# A nanobody against the helical face of a ferritin-like domain

A glutamine stood out from one helix of the target, a ferritin-like domain-containing protein from Acidobacteriota. Its amide could both donate and accept hydrogen bonds, offering a polar foothold among nearby leucine and valine side chains.

Target sequence: MSQQPAESAESLNTLLRAELAAVVAYQRALRSLDGRLDDDSEQVVGFAAGHQQSVAALQGCIRTLGGVPAARPGTPWSSFILLRDELSVQQLLDAEECGLADYEASLPSFDGEVRELVELELIPRQRQHVTALSRILIDICGV

Starting nanobody: QVQLQESGGGLVQPGGSLRLSCAASGTYFELSDMGWYRQAPGKERELVASIDWLGDTDYAESVEGRFTISRDNVKNTLYLQMNSLKPEDTAMYYCRDGLFDSWGQGTQVTVSS

Predicted complex (target, then binder):
């Protein structure tokens, strides 16, 4: 059963607030890597850019539905991230997995072009981040 | 390493206008909160205007309504449009990259009759 446009816009705003928080998390992660700019830093920048792309896509979709995009990060990512002075690869992976679960839980509520955005662009991007961070952890542990 | 190169300064009469540019490289411009600062002789460096990665701006009270900060994430360039310039705006103007706390070399703005 599909949602009304206003309900879809509010559901997308919850996801948008999480994506805004993800960008803040990656900004902090990059600062924590200051002076150690290596191959890991380039991947972290790529993940941050991916979240910025997701922010832009969600903002555009919300506006198309007649909604107003949220301007501030949401509580789950924000609370997790704001309480930490330094983020590890494990913590970023945990947060990305939570974000993926949120997208997957919300998917049945969407239809049409909104569902296509979430299913074909947002979820695959989030899965790619999870896979890439898992590989970085394996490399760090020497497995 | 971050490189920030300011341009557009010069000598201008009171009431005139200037447009400053800051070309950024070696940073992740789209992720950075950017700002313009200025330092007059004998004074501490002060914030003039800032723009975050979402495009939200903030201005010093002394320049609000006269100056406009903007960014172009395609060109990795920060701008400051300065209108209705006053002698009090005379200073060295610096671009700052908030992500890595890096500064440009500065460009001189002189407002004199």
């Amino acid at each position: 059963m599909s949602q009304q446009p206003a309900e879809s816009a509010e559901s997308l705003n919850t996801l948008l607030r999480a994506e805004l928080a993800a960008v803040v998390a990656y900004q902090r992660a990059l600062r924590s890597l200051d002076g150690r700019l290596d191959d890991d830093s380039e991947q972290v920048v790529g993940f941050a850019a991916g979240h910025q792309q997701s922010v832009a896509a969600l903002q555009g979709c919300i506006r198309t539905l007649g909604g107003v995009p949220a301007a501030r990060p949401g509580t789950p990512w924000s609370s997790f991230i704001l309480l930490r002075d330094e983020l590890s690869v494990q913590q970023l992976l945990d947060a990305e997995e939570c974000g993926l679960a949120d997208y997957e839980a919300s998917l049945p509520s969407f239809d049409g072009e909104v569902r296509e955005l979430v299913e074909l662009e947002l979820i695959p991007r989030q899965r790619q981040h999870v896979t890439a961070l898992s590989r970085i952890l394996i490399d760090i542990c020497g497995v | 390493q971050v490189q920030l190169q300011e341009s557009g300064g010069g000598l201008v009469q009171p009431g005139g206008s200037l447009r400053l540019s800051c070309a950024a490289s070696g940073t992740y411009f789209e992720l950075s909160d950017m700002g313009w600062y200025r330092q007059a002789p004998g004074k501490e460096r002060e914030l003039v205007a800032s723009i975050d990665w979402l495009g939200d701006t903030d201005y010093a009270e002394s320049v609000e309504g006269r100056f406009t900060i903007s960014r172009d994430n395609v060109k990795n360039t920060l701008y400051l449009q300065m209108n209705s310039l006053k002698p009090e705006d005379t200073a060295m103007y610096y671009c700052r990259d908030g992500l890595f706390d890096s500064w440009g070399q500065g460009t001189q703005v002189t407002v004199s009759s």

All structures described here were computed models of the target with its binder, and all binding outcomes were predicted from them rather than measured. Numbering ran sequentially along each chain and followed no antibody scheme.

That glutamine, target Q27, initially formed a hydrogen bond with the backbone of binder L31 and lay against binder L99. The nanobody's Y28 and E30 in CDR1, with W53 and L54 in CDR2, covered the surrounding helical surface. Each round made substitutions in the baseline, the best design so far, and only an improvement was carried forward.

## The loops around target Q27 and Q52

In round 1, D33L in CDR1 was expected to reduce affinity sharply. The aspartate had only grazed target Q27, yet with leucine the nanobody could not be placed reliably. So faint a contact did not explain the loss.

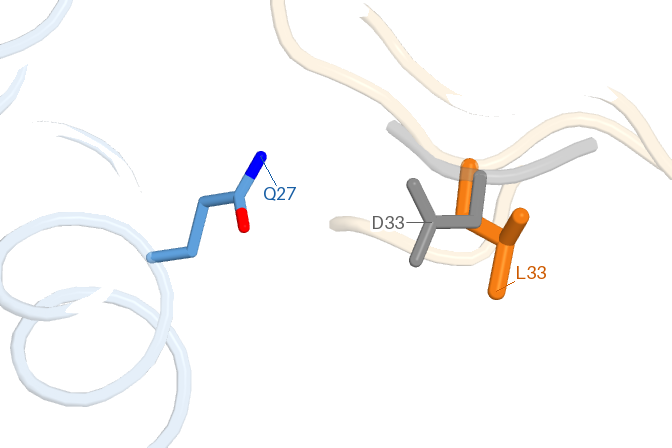
D33L beside target Q27, with the old side chain gray, the new one orange and the target residue blue. The close-ups each come from a single predicted structure, whose polar contacts are dashed; the text counts only contacts that most of the models share.

Round 2 tried E30D+L99K, and the modelled interaction became much weaker. Binder E30 had bonded to target Q52 through its backbone, while L99 in CDR3 rested on target Q27. The variant had no dependable pose, and either the shorter acid or the new positive charge could have been responsible.

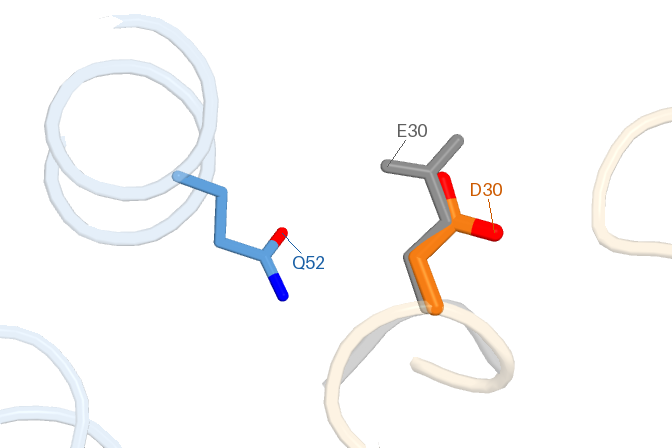
E30D near target Q52, with the variant laid onto the baseline pose.

W53V, in round 3, left predicted affinity about the same and was not kept. Tryptophan had spanned target L20, V23, Q52 and V55, whereas valine met V23 and Q27. Binder L31 shifted from target Q52 to L30, and binder D33 gained a hydrogen bond to target Q27 and a salt bridge to target R31. These gains may have offset the lost ring.

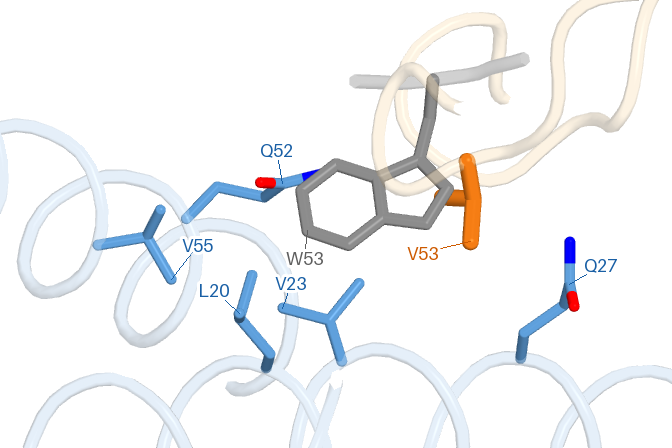
W53V among target L20, V23, Q27, Q52 and V55.

With L31M+L99F in round 4, expected affinity fell steeply. Besides its backbone bond, binder L31 had fitted against target A48 and Q52, while binder L99 covered target Q27. Exchanging these leucines for a longer chain and an aromatic ring left no credible binding mode.

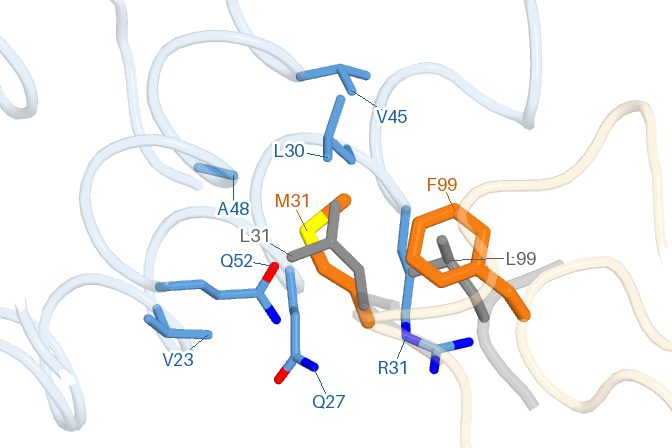
L31M+L99F with target V23, Q27, L30, R31, V45, A48 and Q52.

Round 5 paired L31S+L99W and greatly weakened the modelled interaction. The same leucine contacts were at stake, and the pose was again uncertain. Serine may have offered too little nonpolar surface to target A48, or tryptophan too much bulk beside target Q27.

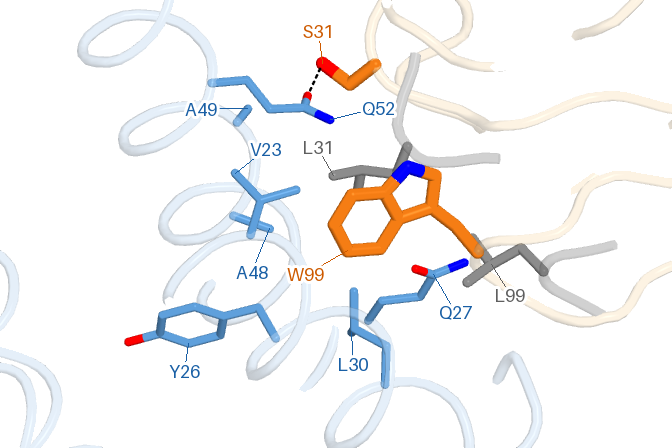
L31S+L99W with target V23, Y26, Q27, L30, A48, A49 and Q52.

## CDR2 and the patch at target L20

W53Y, in round 6, was expected to reduce affinity severely. No trustworthy arrangement replaced the tryptophan's contacts with target L20, V23, Q52 and V55. Since valine had been tolerated, smaller size alone could not account for this, and keeping an aromatic ring was evidently insufficient.

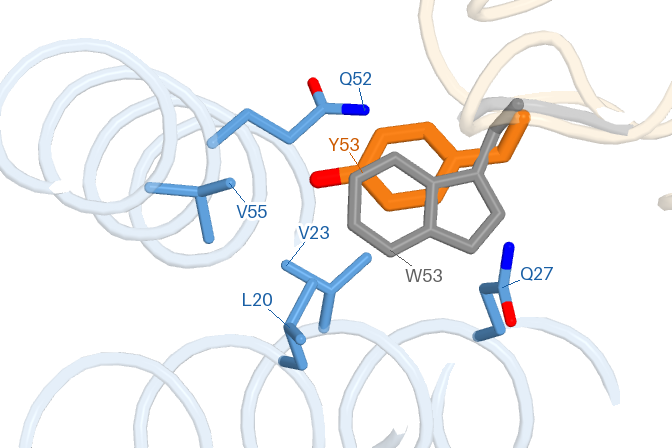
W53Y laid onto the baseline pose, among target L20, V23, Q27, Q52 and V55.

Round 7 brought L54F+L99H and a much weaker modelled interaction. The binder's leucines had touched target L20 and Q27, respectively. With rings in both places the complex was poorly defined, and their separate effects remained unknown.

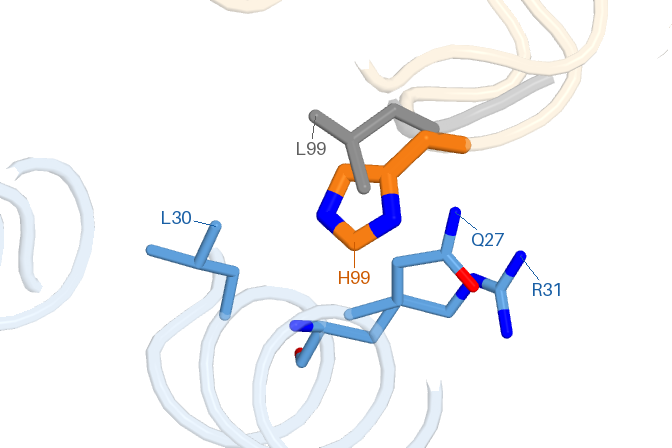
L99H laid onto the baseline pose, near target Q27, L30 and R31.

W53S, in round 8, was expected to enhance affinity, and it entered the baseline. Serine traded the broad nonpolar contact for hydrogen bonds to target Q27 and Q52, plus a backbone bond to Q52. Binder D33 also bonded to target Q27, binder L31 moved from target Q52 to V45, and binder L54 left target L20 for Q52. A small hydroxyl side chain apparently suited the two amides and let its neighbors settle differently.

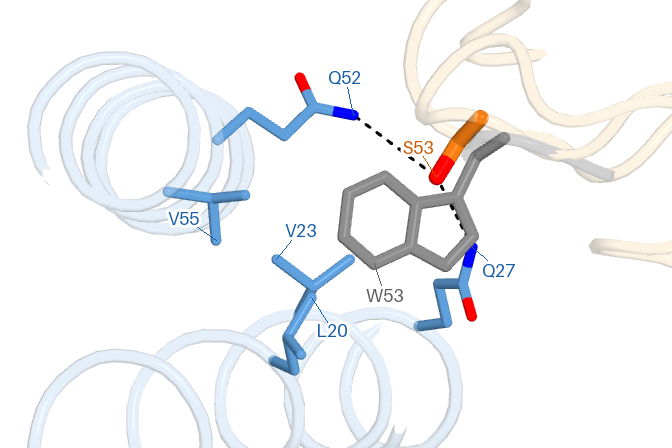
W53S among target L20, V23, Q27, Q52 and V55.

## The flanks and the polar center

Round 9 introduced Y28S+L54V, and predicted affinity dropped far below the new baseline. Binder Y28 had leaned on target L30 and V45, and binder L54 on target Q52 and V55. Trimming both plausibly removed support from either side of the site, and no convincing pose emerged.

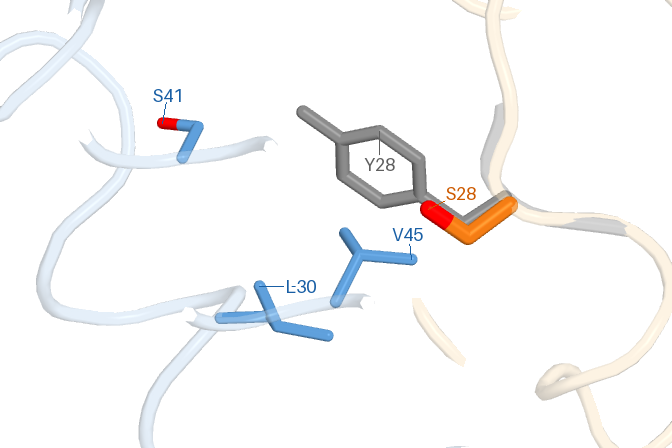
Y28S laid onto the baseline pose, near target L30, S41 and V45.

The modelled interaction for round 10, Y28I+L99I, was far weaker. The binder's contacts with target L30, V45 and Q27 gave way to an uncertain placement. Both replacements were hydrophobic, which suggested that shape mattered at one or both positions.

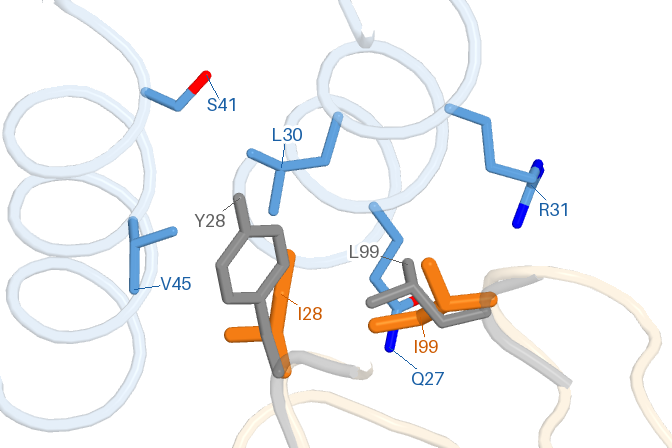
Y28I+L99I laid onto the baseline pose, with target Q27, L30, R31, S41 and V45.

In round 11, S53D was expected to reduce affinity. Where serine had bonded to target Q27 and Q52, aspartate formed a salt bridge with target R28 in a different pose. The charge pair seemingly did not repay the loss of the earlier arrangement.

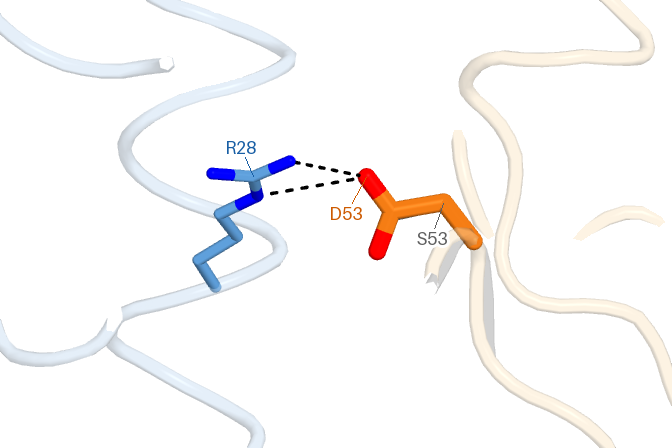
S53D and target R28, with the baseline binder laid onto the new pose.

Round 12 tested Y28D+L31Y, with a large loss of predicted affinity. It put a charge where binder Y28 had met nonpolar target L30 and V45, and a bulky ring where binder L31 had met target V45 and A48. Either mismatch might explain why the nanobody found no clear seat.

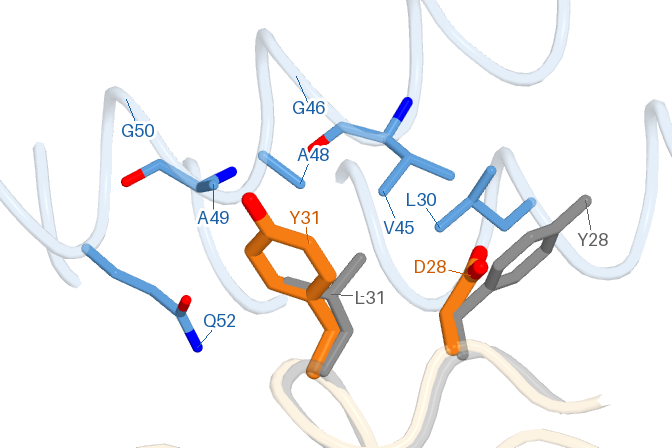
Y28D+L31Y laid onto the baseline pose, with target L30, V45, G46, A48, A49, G50 and Q52.

## CDR3 and the surface near target R31

F100V, in round 13, made the modelled interaction much weaker. Phenylalanine had lain against target R31 and D34, while the valine variant could not be positioned with confidence. A flat ring can cover much of an arginine side chain, and valine probably lacked that reach.

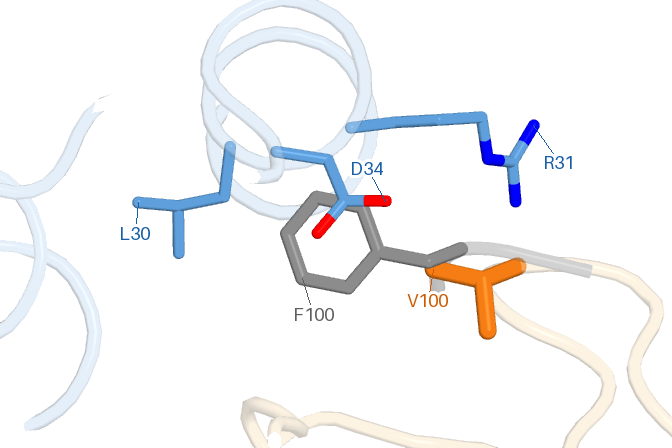
F100V beside target L30, R31 and D34.

Round 14 combined S53T+L99F, which was expected to reduce affinity markedly. Serine's bonds to both target glutamines and leucine's contact with target Q27 had no reliable counterpart in the variant. Threonine retained a hydroxyl but added a methyl group, whose effect could not be separated from that of the new ring.

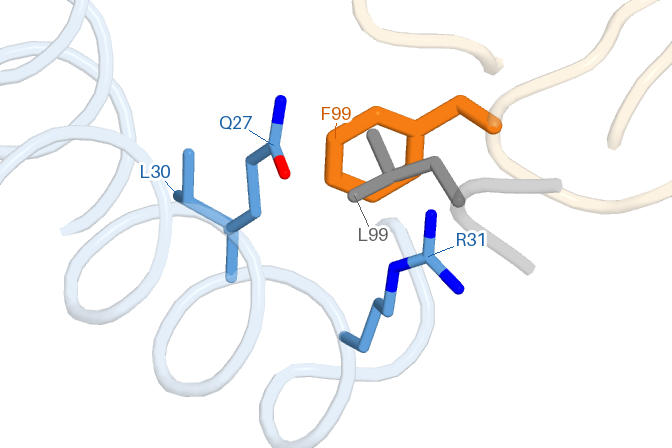
L99F beside target Q27, L30 and R31.

## CDR1 and the surface at target A48

With L31V+D33P in round 15, the modelled interaction became much stronger, and both substitutions joined the baseline. Valine kept the backbone bond to target Q27 and the contacts with target V45 and A48, and added A49. Proline only brushed target Q27, giving up aspartate's hydrogen bond, and binder S53 lost its backbone bond to target Q52. Compact valine may have fitted the alanines better, or proline may have steadied the loop, but neither was tested alone.

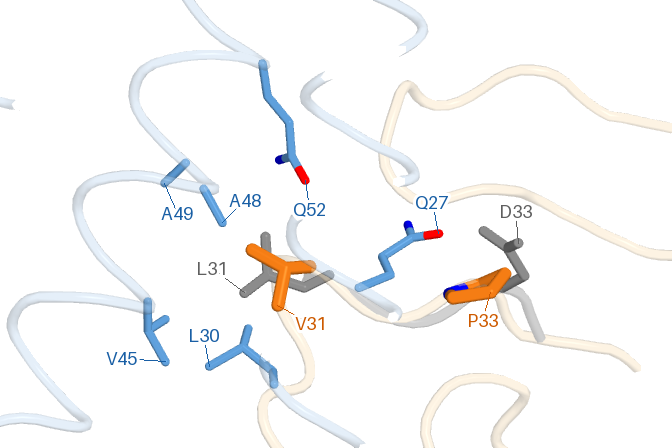
L31V+D33P with target Q27, L30, V45, A48, A49 and Q52.

V31M, in round 16, was expected to reduce affinity greatly. Methionine preserved the backbone bond to target Q27 and the contact with A48, but exchanged target V45 and A49 for L30 and Q52. Binder Y28 gained contacts with target L33 and G35 and a bond to the backbone of target R36, while binder E30 lost its bond to target Q52. The longer side chain appeared to displace CDR1 at a cost the new contacts did not cover.

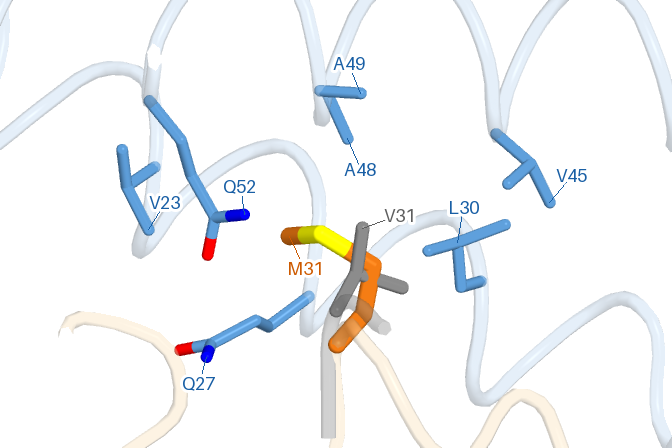
V31M with target V23, Q27, L30, V45, A48, A49 and Q52.

## The interface as a whole

The best design came from round 15 and carried L31V+D33P+W53S. Its predicted affinity was far above that of the starting nanobody, although confidence in the modelled interface was only moderate.

Final nanobody: QVQLQESGGGLVQPGGSLRLSCAASGTYFEVSPMGWYRQAPGKERELVASIDSLGDTDYAESVEGRFTISRDNVKNTLYLQMNSLKPEDTAMYYCRDGLFDSWGQGTQVTVSS

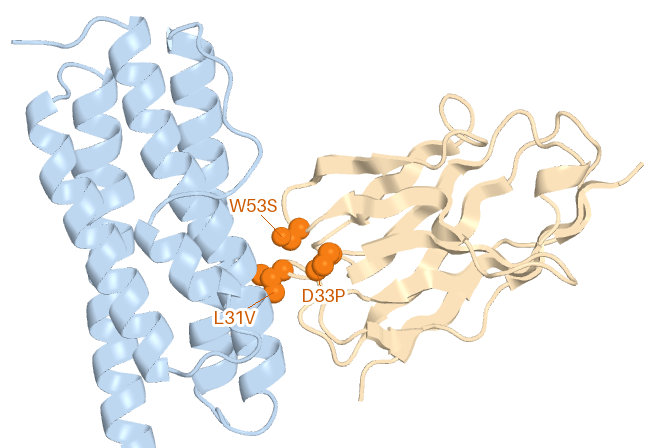
The final complex, with the target pale blue, the binder pale orange and side chains that differ from the start as orange spheres.

The predictions favored a binder that engaged target Q27 and Q52 through a small, neutral serine at position 53 and the backbones of positions 30 and 31. They preferred compact valine at 31, against target V45, A48 and A49, together with proline at 33. Around this center, the binder's aromatic Y28 covered target L30 and V45, and its aliphatic L54 covered target Q52 and V55. In CDR3, the backbones of G98 and L99 bonded to target R31, the leucine rested on target Q27, and the F100 ring met target R31 and D34.

The predictions disfavored methionine at binder position 31, leucine at 33, tyrosine or aspartate at 53, and valine at 100. Every variant that altered binder Y28, E30, L54 or L99 also had much lower expected affinity, but those changes always came in pairs, so the case for keeping each individual residue was less certain.